Engineer: Which surface of this PemK-like protein does the minibinder cover?
The target sequence: MMEFNIFDILYVKTNVNTSARSHVQQIERPVVIIQNDSGNKFAPTLIVMCLTSKIKKVEQPTHEVIKASKSNGLKCDSMVLGEQIFTIDKRDVVEKWGNIDNEEDRLLVEKCFLANLYGKKKIRVEELA
The starting binder: GIEERIRALYRRFLRAFLRYYERNGLLSDPERFRRGLRRLTRLFRRLIRASRRGEPPYVDYDEVFDIFRQ

Analyst: It covers the target's C-terminal region. Binder helices 1 and 3 meet a helix bearing acidic E103, E104 and E110 and nonpolar L107 and L108, while a binder loop follows target K122 to V125. All structures and outcomes here are computed, not measured.

Engineer: With the starting binder as the reference, what does P57→V do?

Analyst: It is predicted to be harmless, with no gain. Valine keeps proline's backbone hydrogen bond and contact with target V125, so the ring seems dispensable.

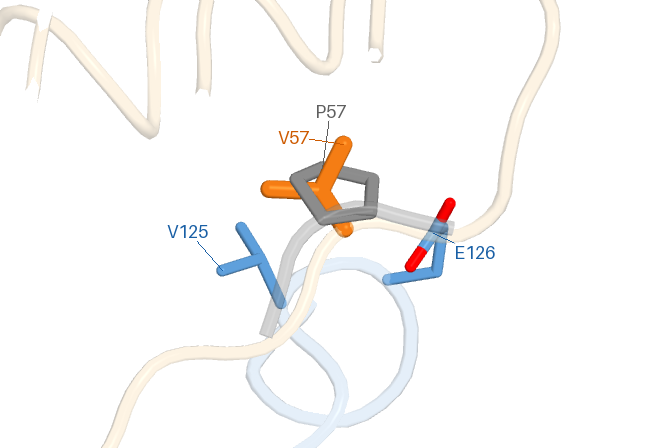
P57→V near target V125 and E126, with the old side chain gray, the new one orange and target residues blue. Here and below, any dashes link polar atoms that lie close in one sampled model; the description keeps to bonds found in a majority of the models.

Engineer: And R45→A, in helix 2?

Analyst: Predicted binding is essentially unchanged. Neither side chain has a lasting contact with the target, and the reference stays.

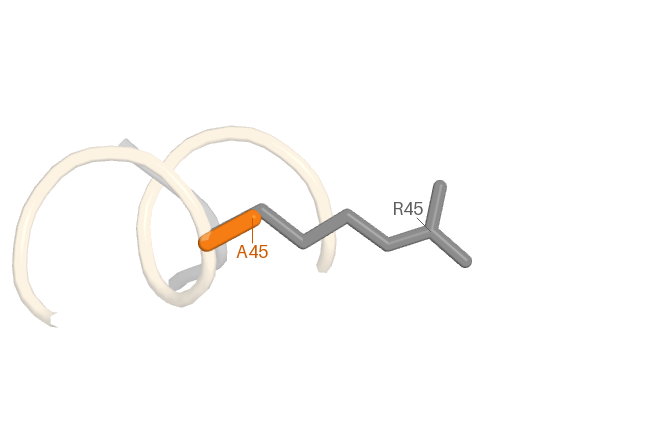
R45→A, with no target residue near enough to draw.

Engineer: What about Y20→Q/P57→L/D62→T?

Analyst: This variant is a far poorer predicted binder, with no reliable placement. Binder Y20 rests against target E104, and D62 pairs with target K111 and K120. Losing the ring or the charge could matter, but neither is separated from the loop mutation.

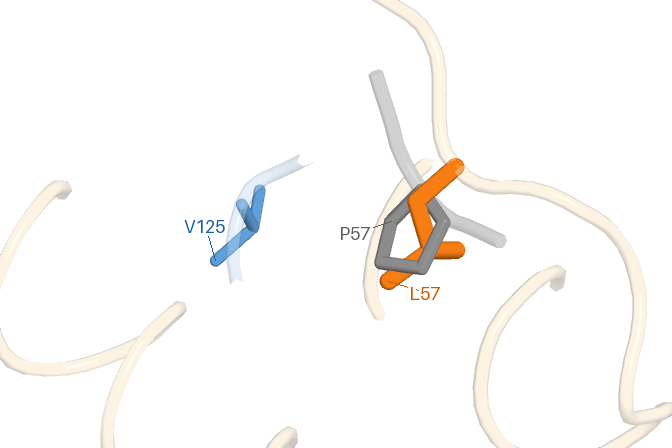
P57→L by target V125, overlaid on the reference pose.

Engineer: How does R5→I fare in helix 1?

Analyst: It is predicted to make little difference. A hydrogen bond to the backbone of target E126 gives way to nonpolar contact with V125 and A129, apparently an even trade. The reference keeps arginine.

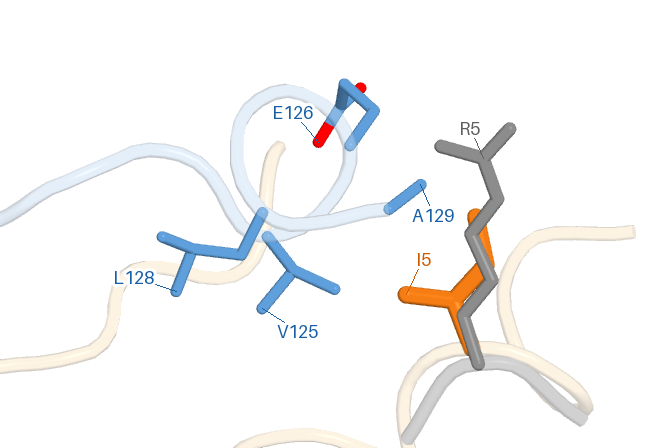
R5→I among target V125, E126, L128 and A129.

Engineer: And Y58→F, in the loop?

Analyst: That is predicted to be harmful. Tyrosine lies along target K122, I123 and R124, whereas the variant's position is uncertain. Only a hydroxyl is removed, suggesting that a polar tip suits these charged neighbors.

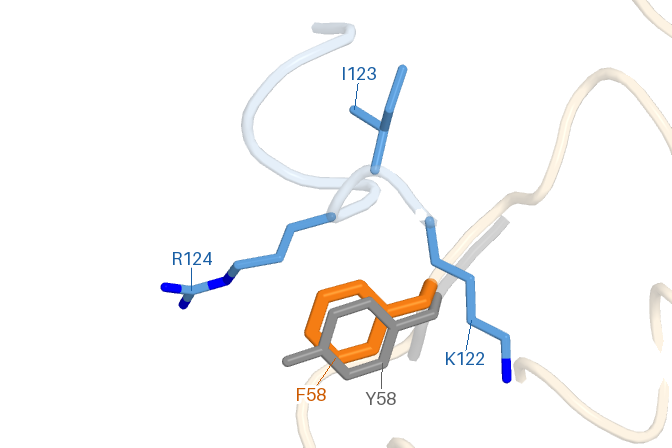
Y58→F beside target K122, I123 and R124.

Engineer: What happens with R46→A/Y58→E/V59→F?

Analyst: It is predicted to bind more tightly and becomes the reference. Binder E58 adds a salt bridge to target R124. F59 keeps the backbone hydrogen bond to target I123 and extends its nonpolar contact to V125 and L128. Position 46 stays off the interface. Both loop mutations look useful, though neither is isolated.

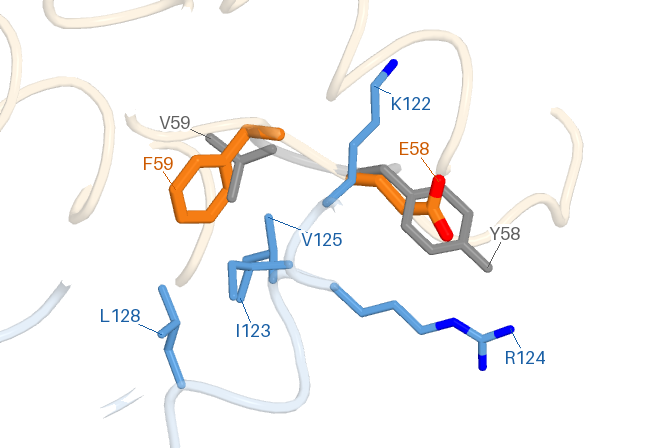
Y58→E and V59→F along target K122 to V125 and L128.

Engineer: Then L9→K/R12→H/F59→A?

Analyst: It is predicted to bind much more weakly, and its placement is unclear. Binder L9 and F59 cover target L128, while R12 pairs with target E103 and E110. The variant plausibly disrupts both the nonpolar patch and the charge pairing.

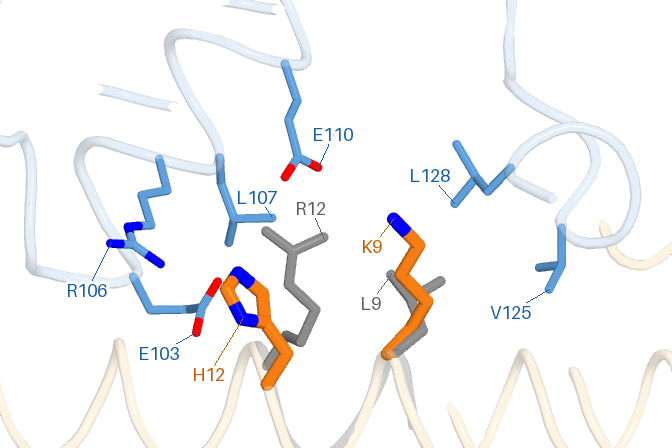
L9→K and R12→H near target E103, E110 and L128, overlaid on the reference pose.

Engineer: What does D60→S do in the loop?

Analyst: This mutation is predicted to be helpful and is carried forward. Aspartate only grazes target K122, while serine settles against it. Binder Y61 regains a hydrogen bond to target E110, and D62 pairs with K120, although E58 loses its salt bridge. The loop may simply sit better.

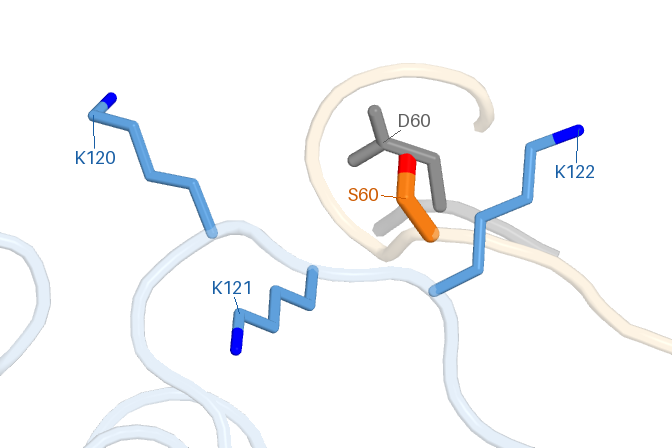
D60→S beside target K120, K121 and K122.

Engineer: How about E58→Y/F59→L?

Analyst: The pair makes a poorer predicted binder. Tyrosine adds contact with target I123, but leucine, despite keeping the backbone bond, loses phenylalanine's contact with V125 and L128. That uncovered patch is a possible cause.

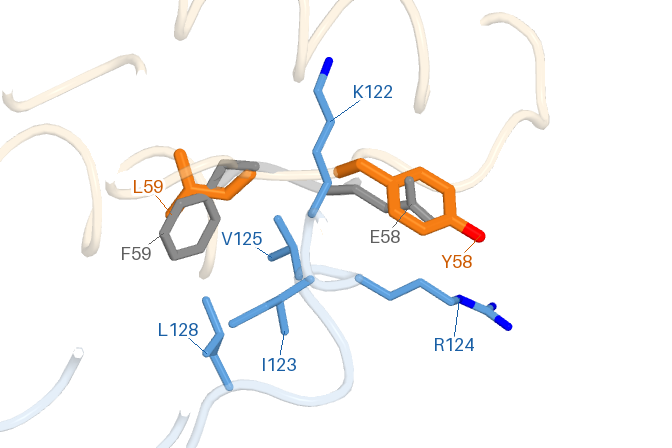
E58→Y and F59→L near target K122 to V125 and L128.

Engineer: And R23→W/E58→D/S60→G?

Analyst: These are predicted to be very harmful, leaving no dependable arrangement. Tryptophan cannot replace binder R23's salt bridges to target E104 and D105. The shorter aspartate and flexible glycine could also unsettle the loop along target K122.

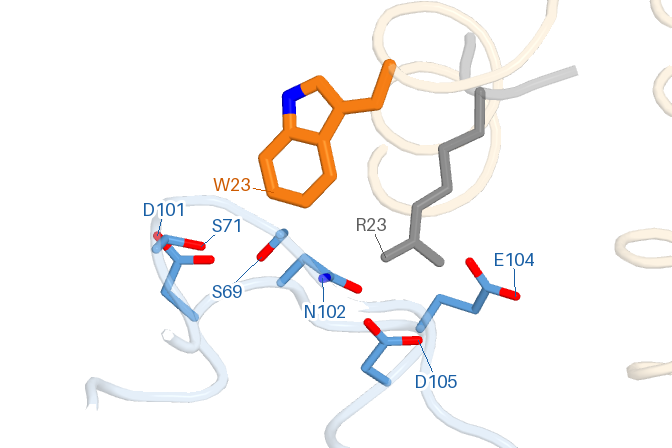
R23→W near target N102, E104 and D105.

Engineer: What comes of Y20→D/F65→Y?

Analyst: Predicted binding is far weaker, with the binder's position in doubt. Aspartate puts negative charge where Y20 meets target E104, and tyrosine adds a hydroxyl where F65 meets target L107 and L108. Either could be a mismatch.

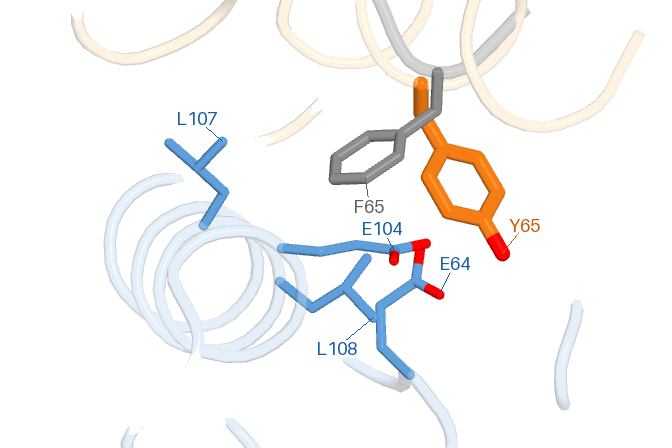
F65→Y near target E64, E104, L107 and L108.

Engineer: What does R5→I do to the current reference?

Analyst: Here it is predicted to be harmful. Isoleucine keeps arginine's contact with target A129 and adds V125, while binder R19 loses touch with target E104. The contacts do not clearly explain the decline.

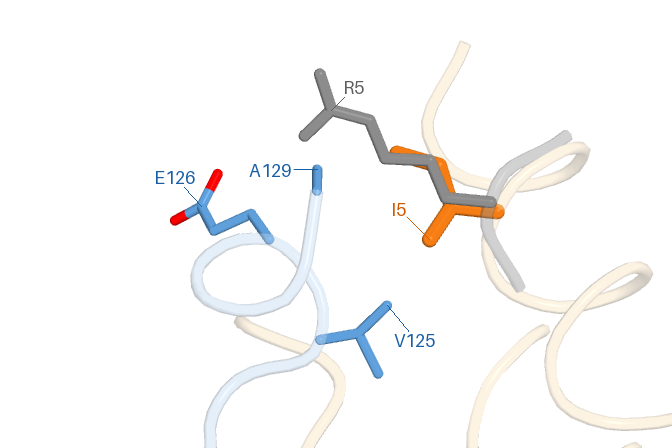
R5→I beside target V125, E126 and A129.

Engineer: And I2→R/F59→M/S60→W?

Analyst: That gives a much poorer predicted binder, without a trustworthy pose. Binder I2 and F59 both touch target V125, which arginine and methionine may cover less well. Tryptophan might also crowd target K122.

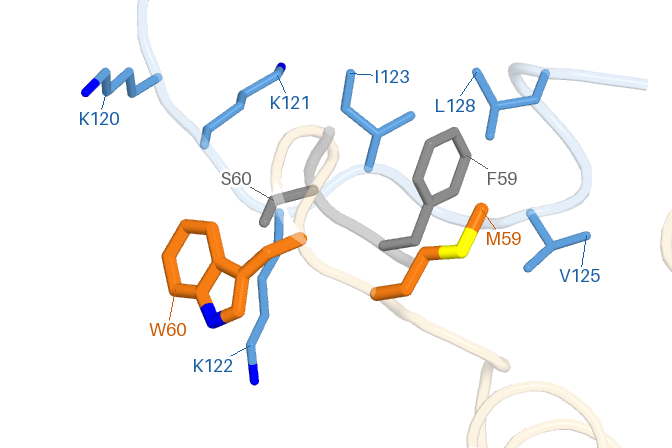
F59→M and S60→W near target K120 to I123, V125 and L128.

Engineer: What about R23→F alone?

Analyst: It is predicted to bind far more weakly. The salt bridges to target E104 and D105 vanish, and phenylalanine merely brushes target K67. Together with the tryptophan variant, this suggests that the acidic spot wants a positive partner.

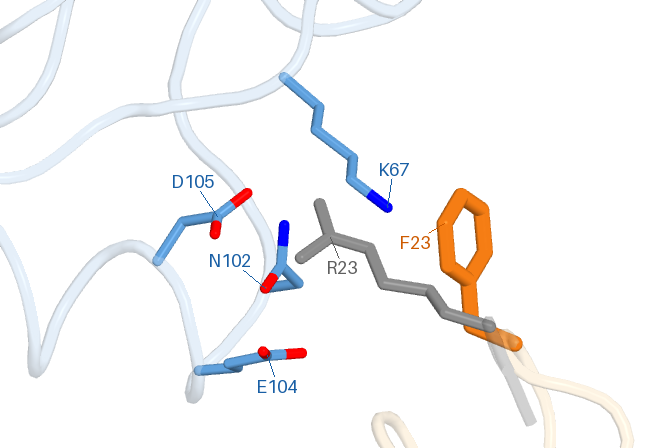
R23→F near target K67, N102, E104 and D105.

Engineer: How does E58→Y/S60→D fare?

Analyst: Restoring these starting residues is predicted to be harmful. Both positions keep their target neighbors, K122 and R124 for 58 and K122 for 60, but binder L9 and F59 lose target V125. A shifted loop could be responsible.

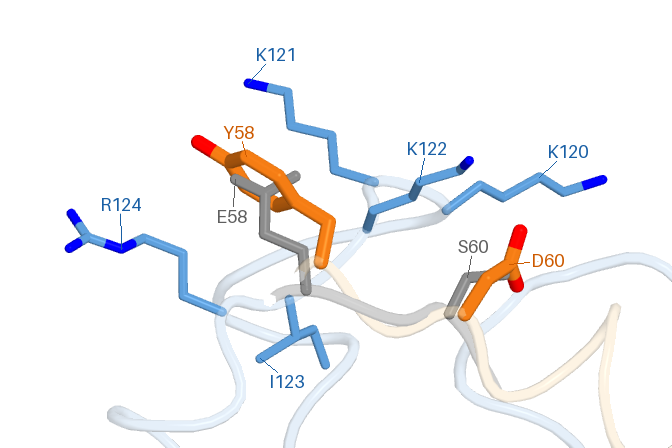
E58→Y and S60→D along target K120 to R124.

Engineer: And I2→V/A8→R, in helix 1?

Analyst: This variant is a better predicted binder and takes over as the reference. Valine gives up isoleucine's contacts with target V125 and E126, and position 8 stays clear of the target. Binder R5 gains a hydrogen bond to target L128's backbone, R12 reaches L107, and E58 pairs with R124 again, so the benefit may be indirect.

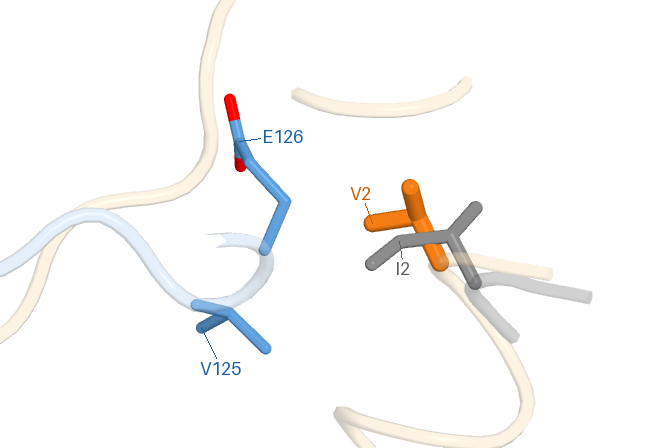
I2→V near target V125 and E126.

Engineer: What about R5→I/F68→I?

Analyst: It is predicted to bind more tightly, and both mutations are kept. Binder I5 trades hydrogen bonds to the backbone of target E126 and L128 for contact with V125 and A129. Position 68 has no lasting target contact either way. Since R5→I alone brings no gain in earlier references, the benefit may depend on F68→I or the changed surroundings.

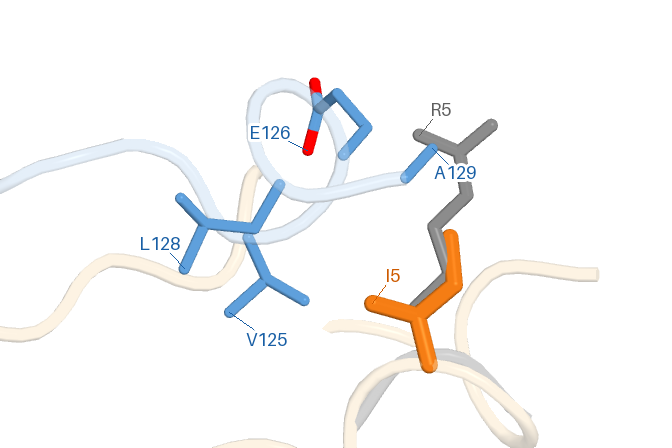
R5→I among target V125, E126, L128 and A129.

Engineer: And L9→F/R12→M?

Analyst: They are predicted to be harmful. Phenylalanine still touches target L128, and methionine still touches E103 and L107, but arginine's salt bridges to E103 and E110 are gone. The lost charge is the likelier cause, though it is not isolated.

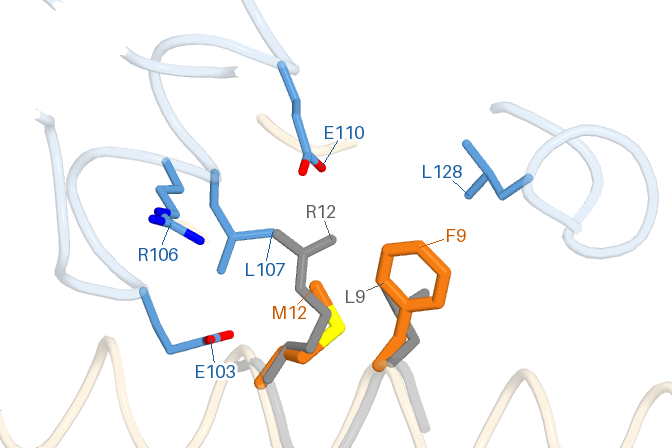
L9→F and R12→M near target E103, L107, E110 and L128.

Engineer: Which design comes out best overall?

Analyst: The reference carrying I2→V/R5→I/A8→R/R46→A/Y58→E/V59→F/D60→S/F68→I, a far better predicted binder than the start, with a confidently modelled interface.
Its sequence: GVEEIIRRLYRRFLRAFLRYYERNGLLSDPERFRRGLRRLTRLFRALIRASRRGEPPEFSYDEVFDIIRQ

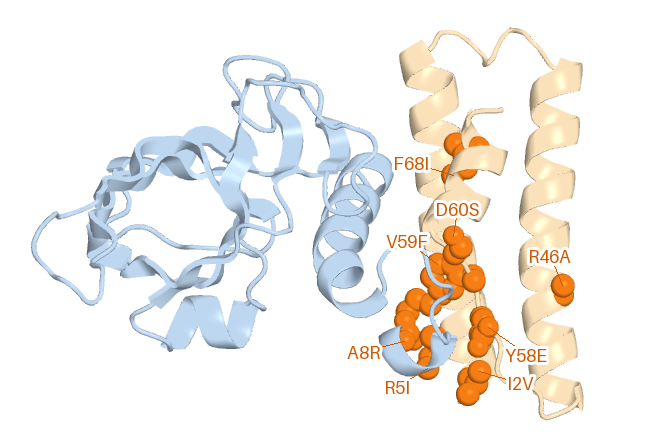
The final complex, with the target pale blue, the binder pale orange and the mutated side chains as orange spheres.

Engineer: So what does this target want from a binder?

Analyst: The predictions favor positive side chains facing its acidic helix: binder R23 for target E104 and D105, and R12 for E103 and E110. They favor nonpolar cover, with binder I5, I6, L9 and F59 around target V125 and L128, and F13, Y61 and F65 around L107. In the loop, they favor backbone hydrogen bonds from 57 and 59, a polar tip such as glutamate at 58 beside target R124, and serine over aspartate at 60.

They disfavor aromatics at 23 and phenylalanine at 58. Replacing R12, Y20, F59, D62 or F65 also looks risky, although that evidence comes only from combined mutations.